# Editing a minibinder against a DUF2283 protein

The starting design is a 71-residue helical minibinder that rests its second and third helices against a DUF2283 domain-containing protein from Mycobacteriaceae.

Target sequence: MDETPRATYAVDSDDPQYAGTIYTLHEFDDGSVLVSLEYADGSALEAGYLYAEEIDGLSESELLAEIDQAIRAAGLPSRGDTVTPS

Starting binder sequence: SEKEIERLLRQIDELFKELREKVRGHKKRENFLRYTRNLLKKARKEKIIRHKIIMLRFIRNAYRRLLERVN

Here is the predicted structure of the unmutated complex.
């Protein structure tokens, strides 16, 4: 797995259980993307996997929309703002 | 609930059996099934029921999307 995440976002939720929690995106060599939910205590929940063919050719905004749909379909809180801007 | 977990596991099993045959010979799609089986192992070990359901829904939804693509 790639050591550096592609992107990091806050969790958009008032629920205390998600305080300090983030989403991270990890891109694999084949172009697939793993979405992880990482809690403040350092524990992580692998929350989704976007297959390379289904996201190939998508713009950044289109990829984020697919991620948002996957998060919603699983019953997770909305994705928030980027935590580590470049 | 435990009933939702059982339902999700059954759905994943049915989808996997169909996908396994339909992705045969396609390296990237076979790799996808391999990765998601590892995710399934982690989901089965998850003690927090809400987290387990989330992981299983992601796997089930990903399998449904791939099946739609290969059909």

Helix 2 follows a target strand, with binder F32 and Y35 against target Y49. Helix 3 sets binder H51 and M55 beside target L45, and places binder F58 between that strand and a target helix. Around them, binder R29, K42 and R65 form salt bridges with target E53, E46 and E54, respectively.

All structures and changes in binding described here are predictions, not measurements.

## R57Q

The R57Q edit is predicted to weaken binding relative to the starting design. Binder R57, on helix 3, lies against target A74. The shorter glutamine may cover that alanine less well, but the variant cannot be placed reliably enough to tell.

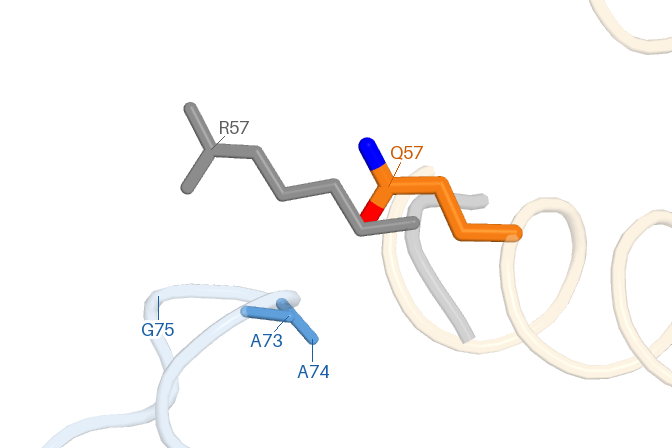
R57Q near target A73, A74 and G75, with the old side chain in gray, the new one in orange and target residues in blue. The close-ups each come from a single predicted structure, whose polar contacts are dashed; a bond that most other predictions lack is treated as absent in the text.

## H51I

H51I underperforms the starting design in silico. The histidine, on helix 3, hydrogen-bonds to target Y39 and touches both Y39 and L45. Isoleucine has no polar group to make that bond, a possible cost, though how this variant sits is uncertain.

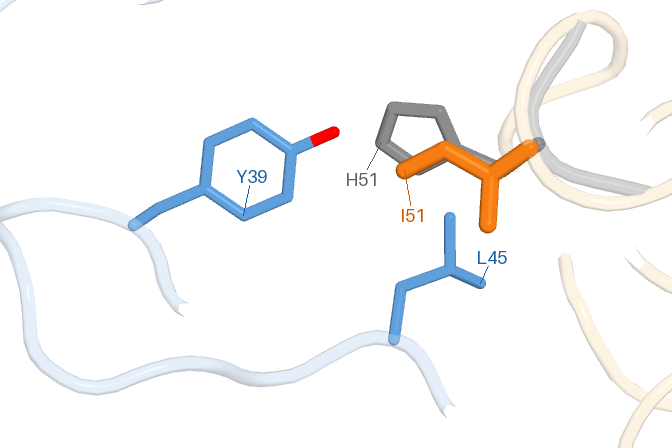
H51I laid onto the earlier design's pose, with target Y39 and L45.

## M55D

Predicted binding is weaker with M55D. Binder M55, on helix 3, makes a nonpolar contact with target L45. No dependable arrangement emerges for the variant, but a short, charged aspartate is plausibly a poor neighbor for that leucine and for the acidic target E46.

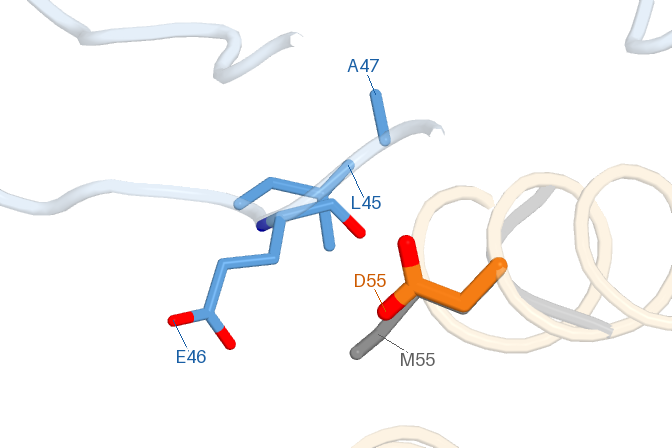
M55D superimposed on the earlier design's pose, beside target L45, E46 and A47.

## F32L

F32L is predicted to diminish binding. On helix 2, the phenylalanine nestles against target Y49 and Y51. Leucine is still hydrophobic but lacks a flat ring, which these tyrosines may prefer. Its own contacts are unresolved.

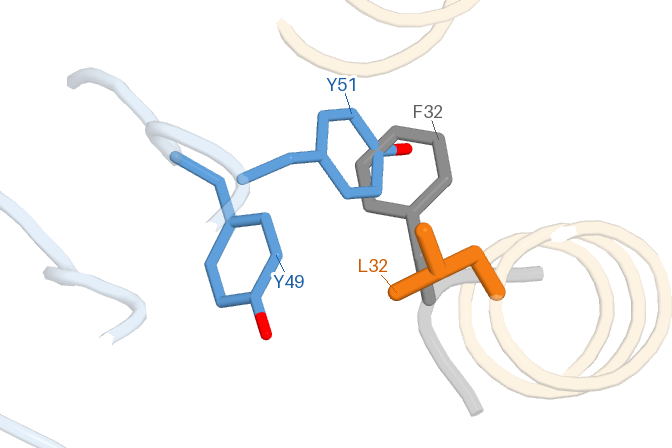
F32L with target Y49 and Y51.

## R65K

The R65K variant underperforms in silico, so the starting design remains the best design so far. Binder R65, on helix 3, leans on target E54 and forms a salt bridge with it. Lysine keeps the charge, suggesting that arginine's reach or forked tip matters, although the variant's placement is too uncertain to confirm this.

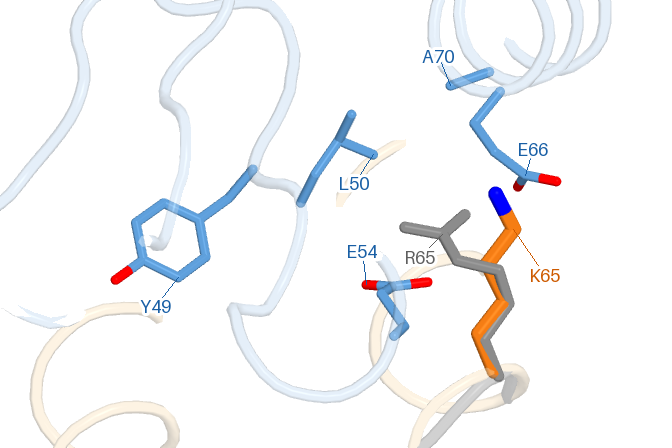
R65K overlaid on the earlier design's pose, among target Y49, L50, E54, E66 and A70.

## Y35R

Y35R is predicted to strengthen binding greatly. The tyrosine, on helix 2, rests on target Y49. Arginine keeps that contact, reaches target F28, hydrogen-bonds to target S32 and forms salt bridges with target E3 and D30. Its long stem appears to suit the aromatic rings while its charged tip serves the polar patch beyond.

Nearby, binder K28 meets target D30 and binder R34 pairs with target E3, though the losses include binder R50's hydrogen bond to target Q17. Y35R is carried forward.

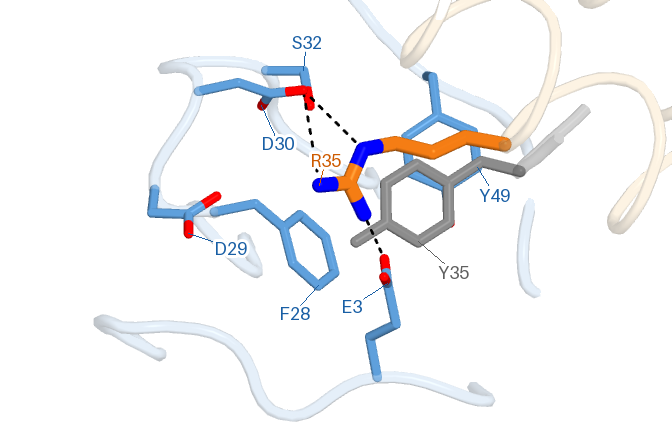
Y35R among target E3, F28, D29, D30, S32 and Y49.

## H51K on the Y35R design

Adding H51K makes predicted binding weaker than with Y35R alone. In this background, binder H51 simply rests against target L45. Lysine retains that contact and adds a hydrogen bond to the backbone of target A44. However, binder F58 loses touch with target I71 and binder R69 loses its salt bridge to target E53, which may outweigh the gain.

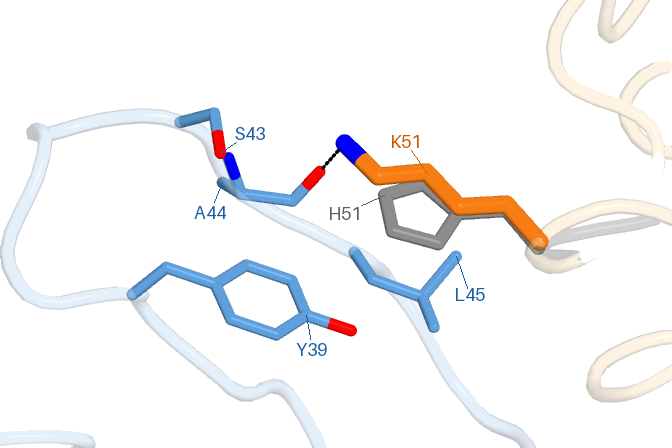
H51K beside target Y39, S43, A44 and L45.

## F58Y

F58Y underperforms the best design so far by a wide margin in silico. The phenylalanine sits between target strand residues A47, G48, Y49 and L50 and target helix residues A70, I71 and A74. Tyrosine adds a hydroxyl that this largely nonpolar pocket may have no room or partner for. The variant yields no trustworthy pose to check that idea against.

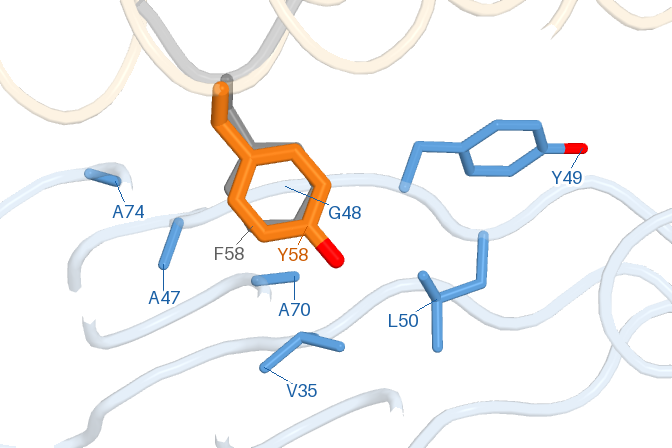
F58Y surrounded by target V35, A47, G48, Y49, L50, A70 and A74.

## M55F

Predicted binding is much weaker with M55F. Where methionine touches target L45, phenylalanine lies on target E46 instead. Binder R65 and R69 pick up contacts, but binder R29 stops packing against target Y51, and binder R34 and R35 lose their salt bridges to target E3. A rigid ring here may shift how the whole binder sits.

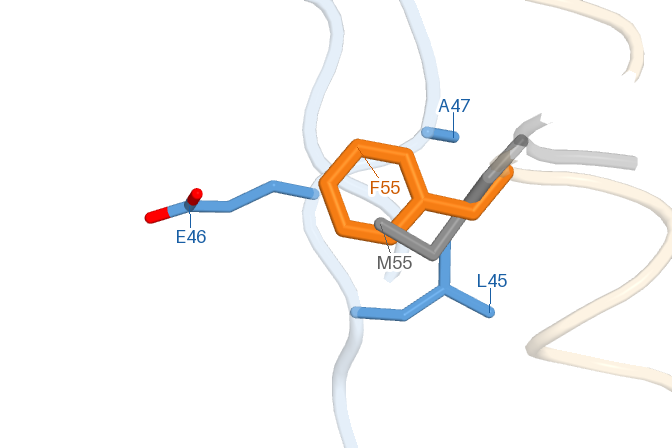
M55F next to target L45, E46 and A47.

## K42M

K42M is predicted to weaken binding. Binder K42, on helix 2, forms salt bridges with target D2 and E46. Methionine is similar in length but uncharged, and it finds no lasting partner, so the positive charge seems to be what counts. The salt bridge from binder R69 to target E53 also disappears.

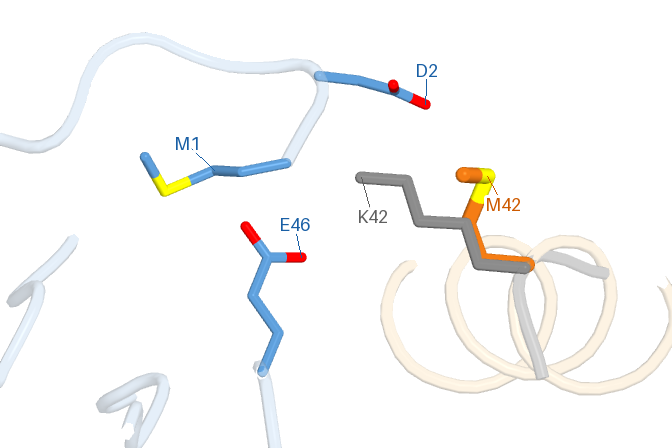
K42M with target M1, D2 and E46.

## M55W

The M55W edit is predicted to diminish binding sharply. It replaces the flexible methionine on target L45 with the bulkiest side chain available. The resulting complex is poorly defined, but together with M55F it suggests that aromatic rings fit badly against this part of the strand.

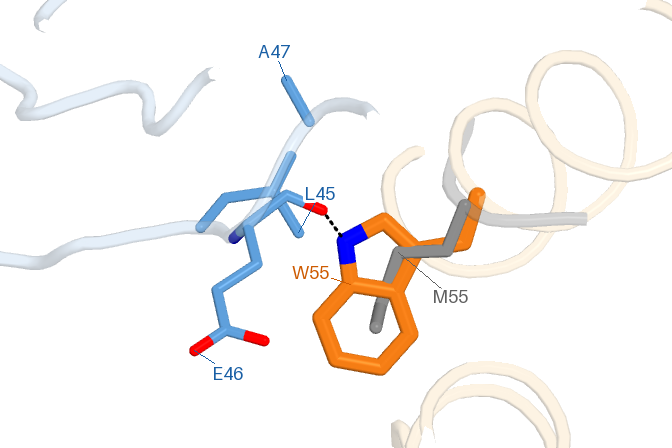
M55W alongside target L45, E46 and A47.

## R35H

With R35H, predicted binding is far weaker, and arginine stays. Histidine keeps the contact with target Y49 but gives up those with target E3, F28, D30 and S32. Neighboring binder K28 and R34 lose contacts too. Like the original tyrosine, this mostly neutral ring seems unable to engage the acidic patch.

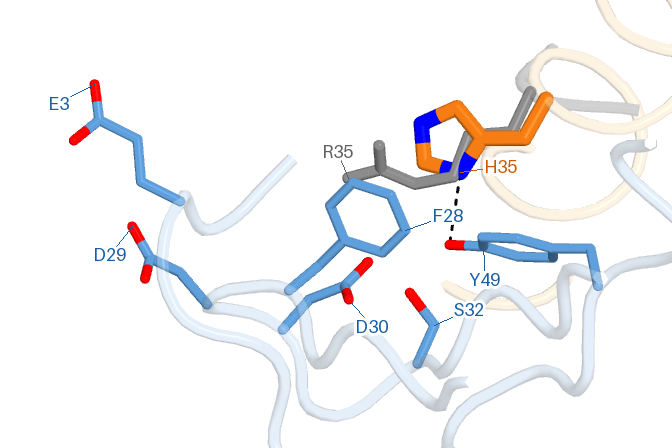
R35H among target E3, F28, D29, D30, S32 and Y49.

## H51I on the Y35R design

In this background, H51I heavily underperforms the best design so far in silico. Histidine and isoleucine both touch target L45, while binder I54 loses its contact with that leucine. This small difference does not explain so large a drop.

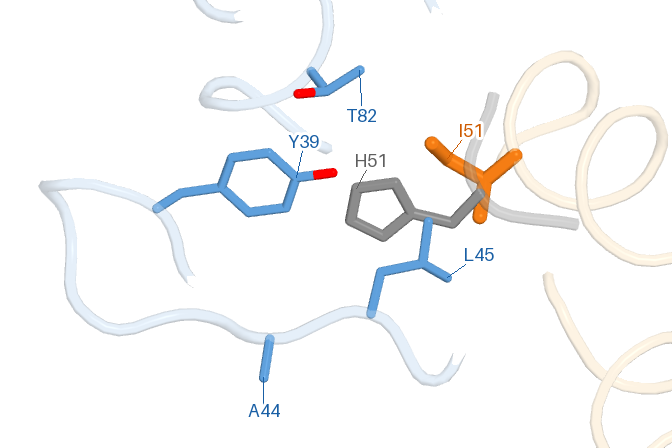
H51I near target Y39, A44, L45 and T82.

## M55Q

M55Q is predicted to boost binding substantially. Glutamine preserves methionine's contact with target L45 and adds a hydrogen bond to the backbone of target E46. A slim, neutral side chain with an amide tip apparently suits this strand in a way that aspartate and the aromatics do not.

Elsewhere, binder R50 gains hydrogen bonds to target Q17 and Y18, and binder L39 returns to target E46. Binder F58 loses target L50, and the salt bridges from binder R34 and R35 to target E3 vanish, so those appear dispensable. Y35R+M55Q becomes the best design so far.

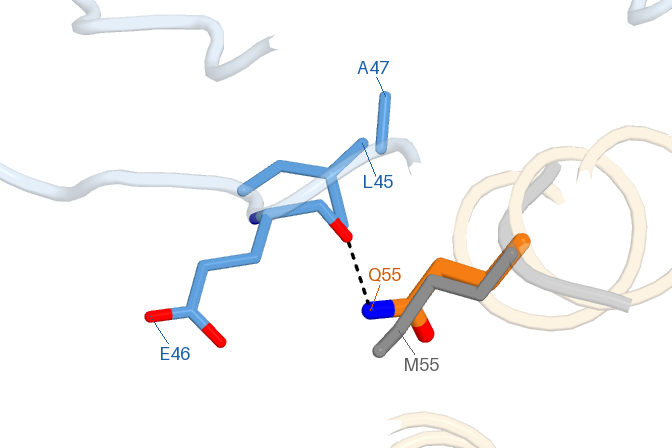
M55Q beside target L45, E46 and A47.

## F58M

Compared with Y35R+M55Q, predicted binding is much weaker after F58M. Phenylalanine spans the pocket from target V35, A47, G48 and Y49 to A70, I71 and A74 on the target helix. Methionine touches only strand residues, and binder Q55 trades its bond to the backbone of target E46 for one to the side chain. Taken with F58Y, this points to a pocket that favors a full, nonpolar ring.

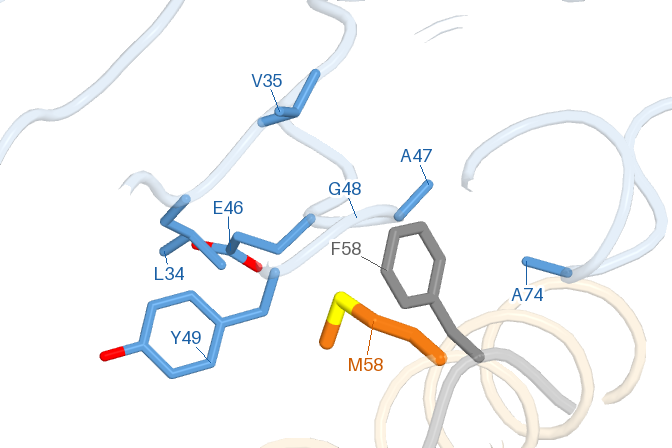
F58M amid target L34, V35, E46, A47, G48, Y49 and A74.

## N31R

N31R underperforms the best design so far in silico. The asparagine, on helix 2, hydrogen-bonds to target D30, whereas arginine forms salt bridges with target E3, D29 and D30. Binder F58 regains target L50, and binder R50 loses its bond to target Y18. The contacts offer no clear explanation, though exposed salt bridges often add little because water competes for the charges.

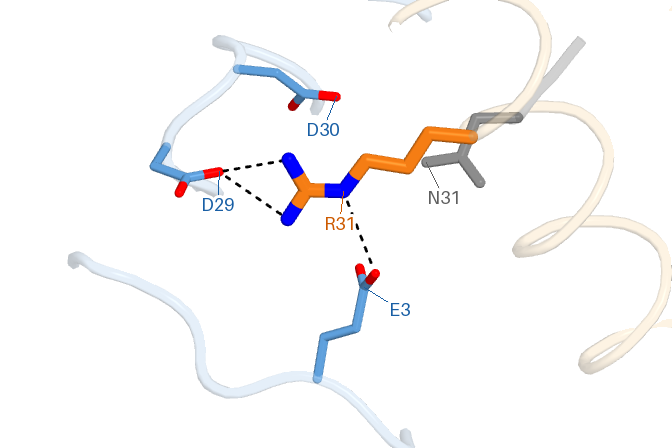
N31R with target E3, D29 and D30.

## H51K on the Y35R+M55Q design

Here H51K is predicted to weaken binding severely. Histidine in this design hydrogen-bonds to target Y39 and lies against Y39 and L45. Lysine keeps the packing but bonds to target S43 instead. Binder L39, R50 and F58 lose contact with target E46, Y18 and I71, respectively. The I71 contact goes in both lysine variants, hinting that the edit disturbs the seating of helix 3.

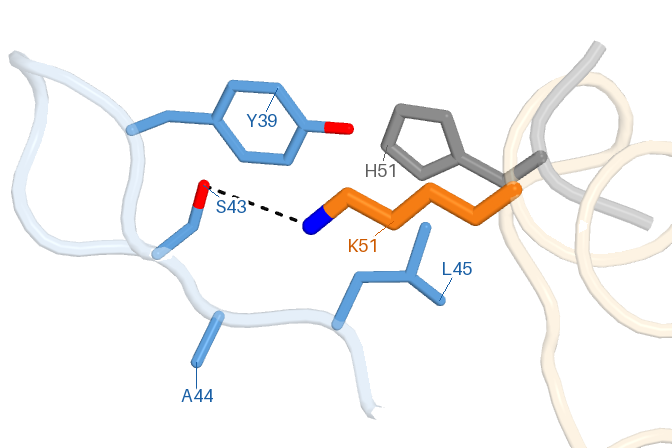
H51K near target Y39, S43, A44 and L45.

## L39Y

Predicted binding is far weaker with L39Y. The leucine, on helix 2, sits against target E46 and Y49. Tyrosine keeps both, touches target G48 and hydrogen-bonds to the backbone of target E46 and A47. Binder H26 and R69 gain hydrogen bonds as well. These gains leave the result unexplained, although fitting a larger ring against the strand may introduce strain.

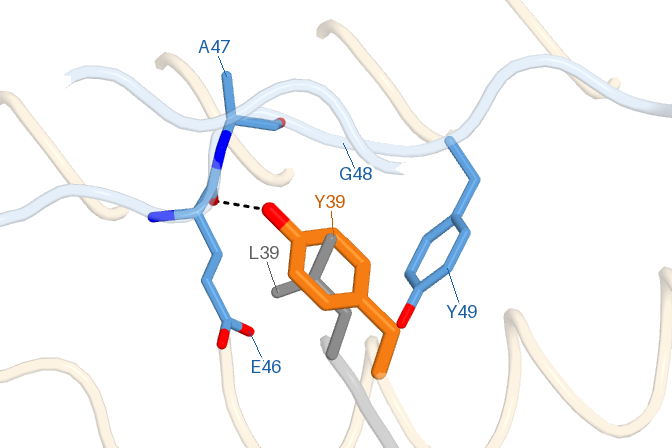
L39Y against target E46, A47, G48 and Y49.

## The final design: Y35R+M55Q

The best design overall carries Y35R+M55Q. It far outperforms the starting design in silico, and its interface is predicted with confidence.

Final binder sequence: SEKEIERLLRQIDELFKELREKVRGHKKRENFLRRTRNLLKKARKEKIIRHKIIQLRFIRNAYRRLLERVN

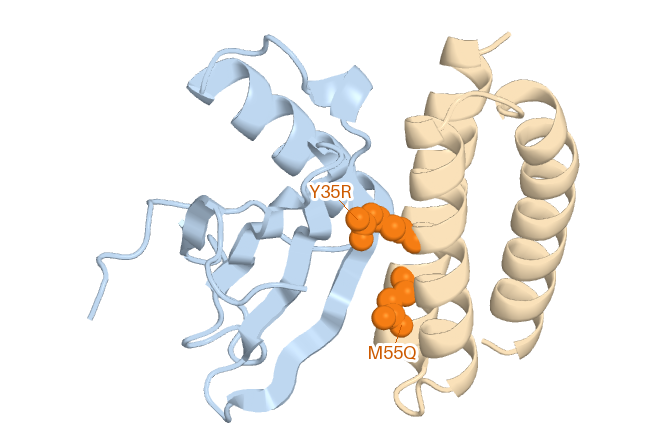
The whole final complex, with the target in pale blue, the binder in pale orange and the Y35R and M55Q side chains as orange spheres.

## What this target wants from a binder

The predictions favor a nonpolar center, with binder F58 between the target's strand and helix and binder F32 against target Y49 and Y51. They also favor side chains that pack along their length and bond at the tip: arginine at binder position 35, reaching past target F28 and Y49 to D30 and S32, and glutamine at binder position 55, lying on target L45 while bonding to the backbone of E46.

Around that center, the preferred binder residues are histidine at 51, leucine at 39, asparagine at 31 and arginine at 57, with K42 and R65 facing target E46 and E54.

On the binder, the predictions argue against aromatic bulk or negative charge at 55, tyrosine at 39 or 58, trading the rings at 32, 51 or 58 for open chains, and removing the charge at 35 or 42. Extra contacts alone are a poor guide: N31R and L39Y both add them, and both are predicted to weaken binding.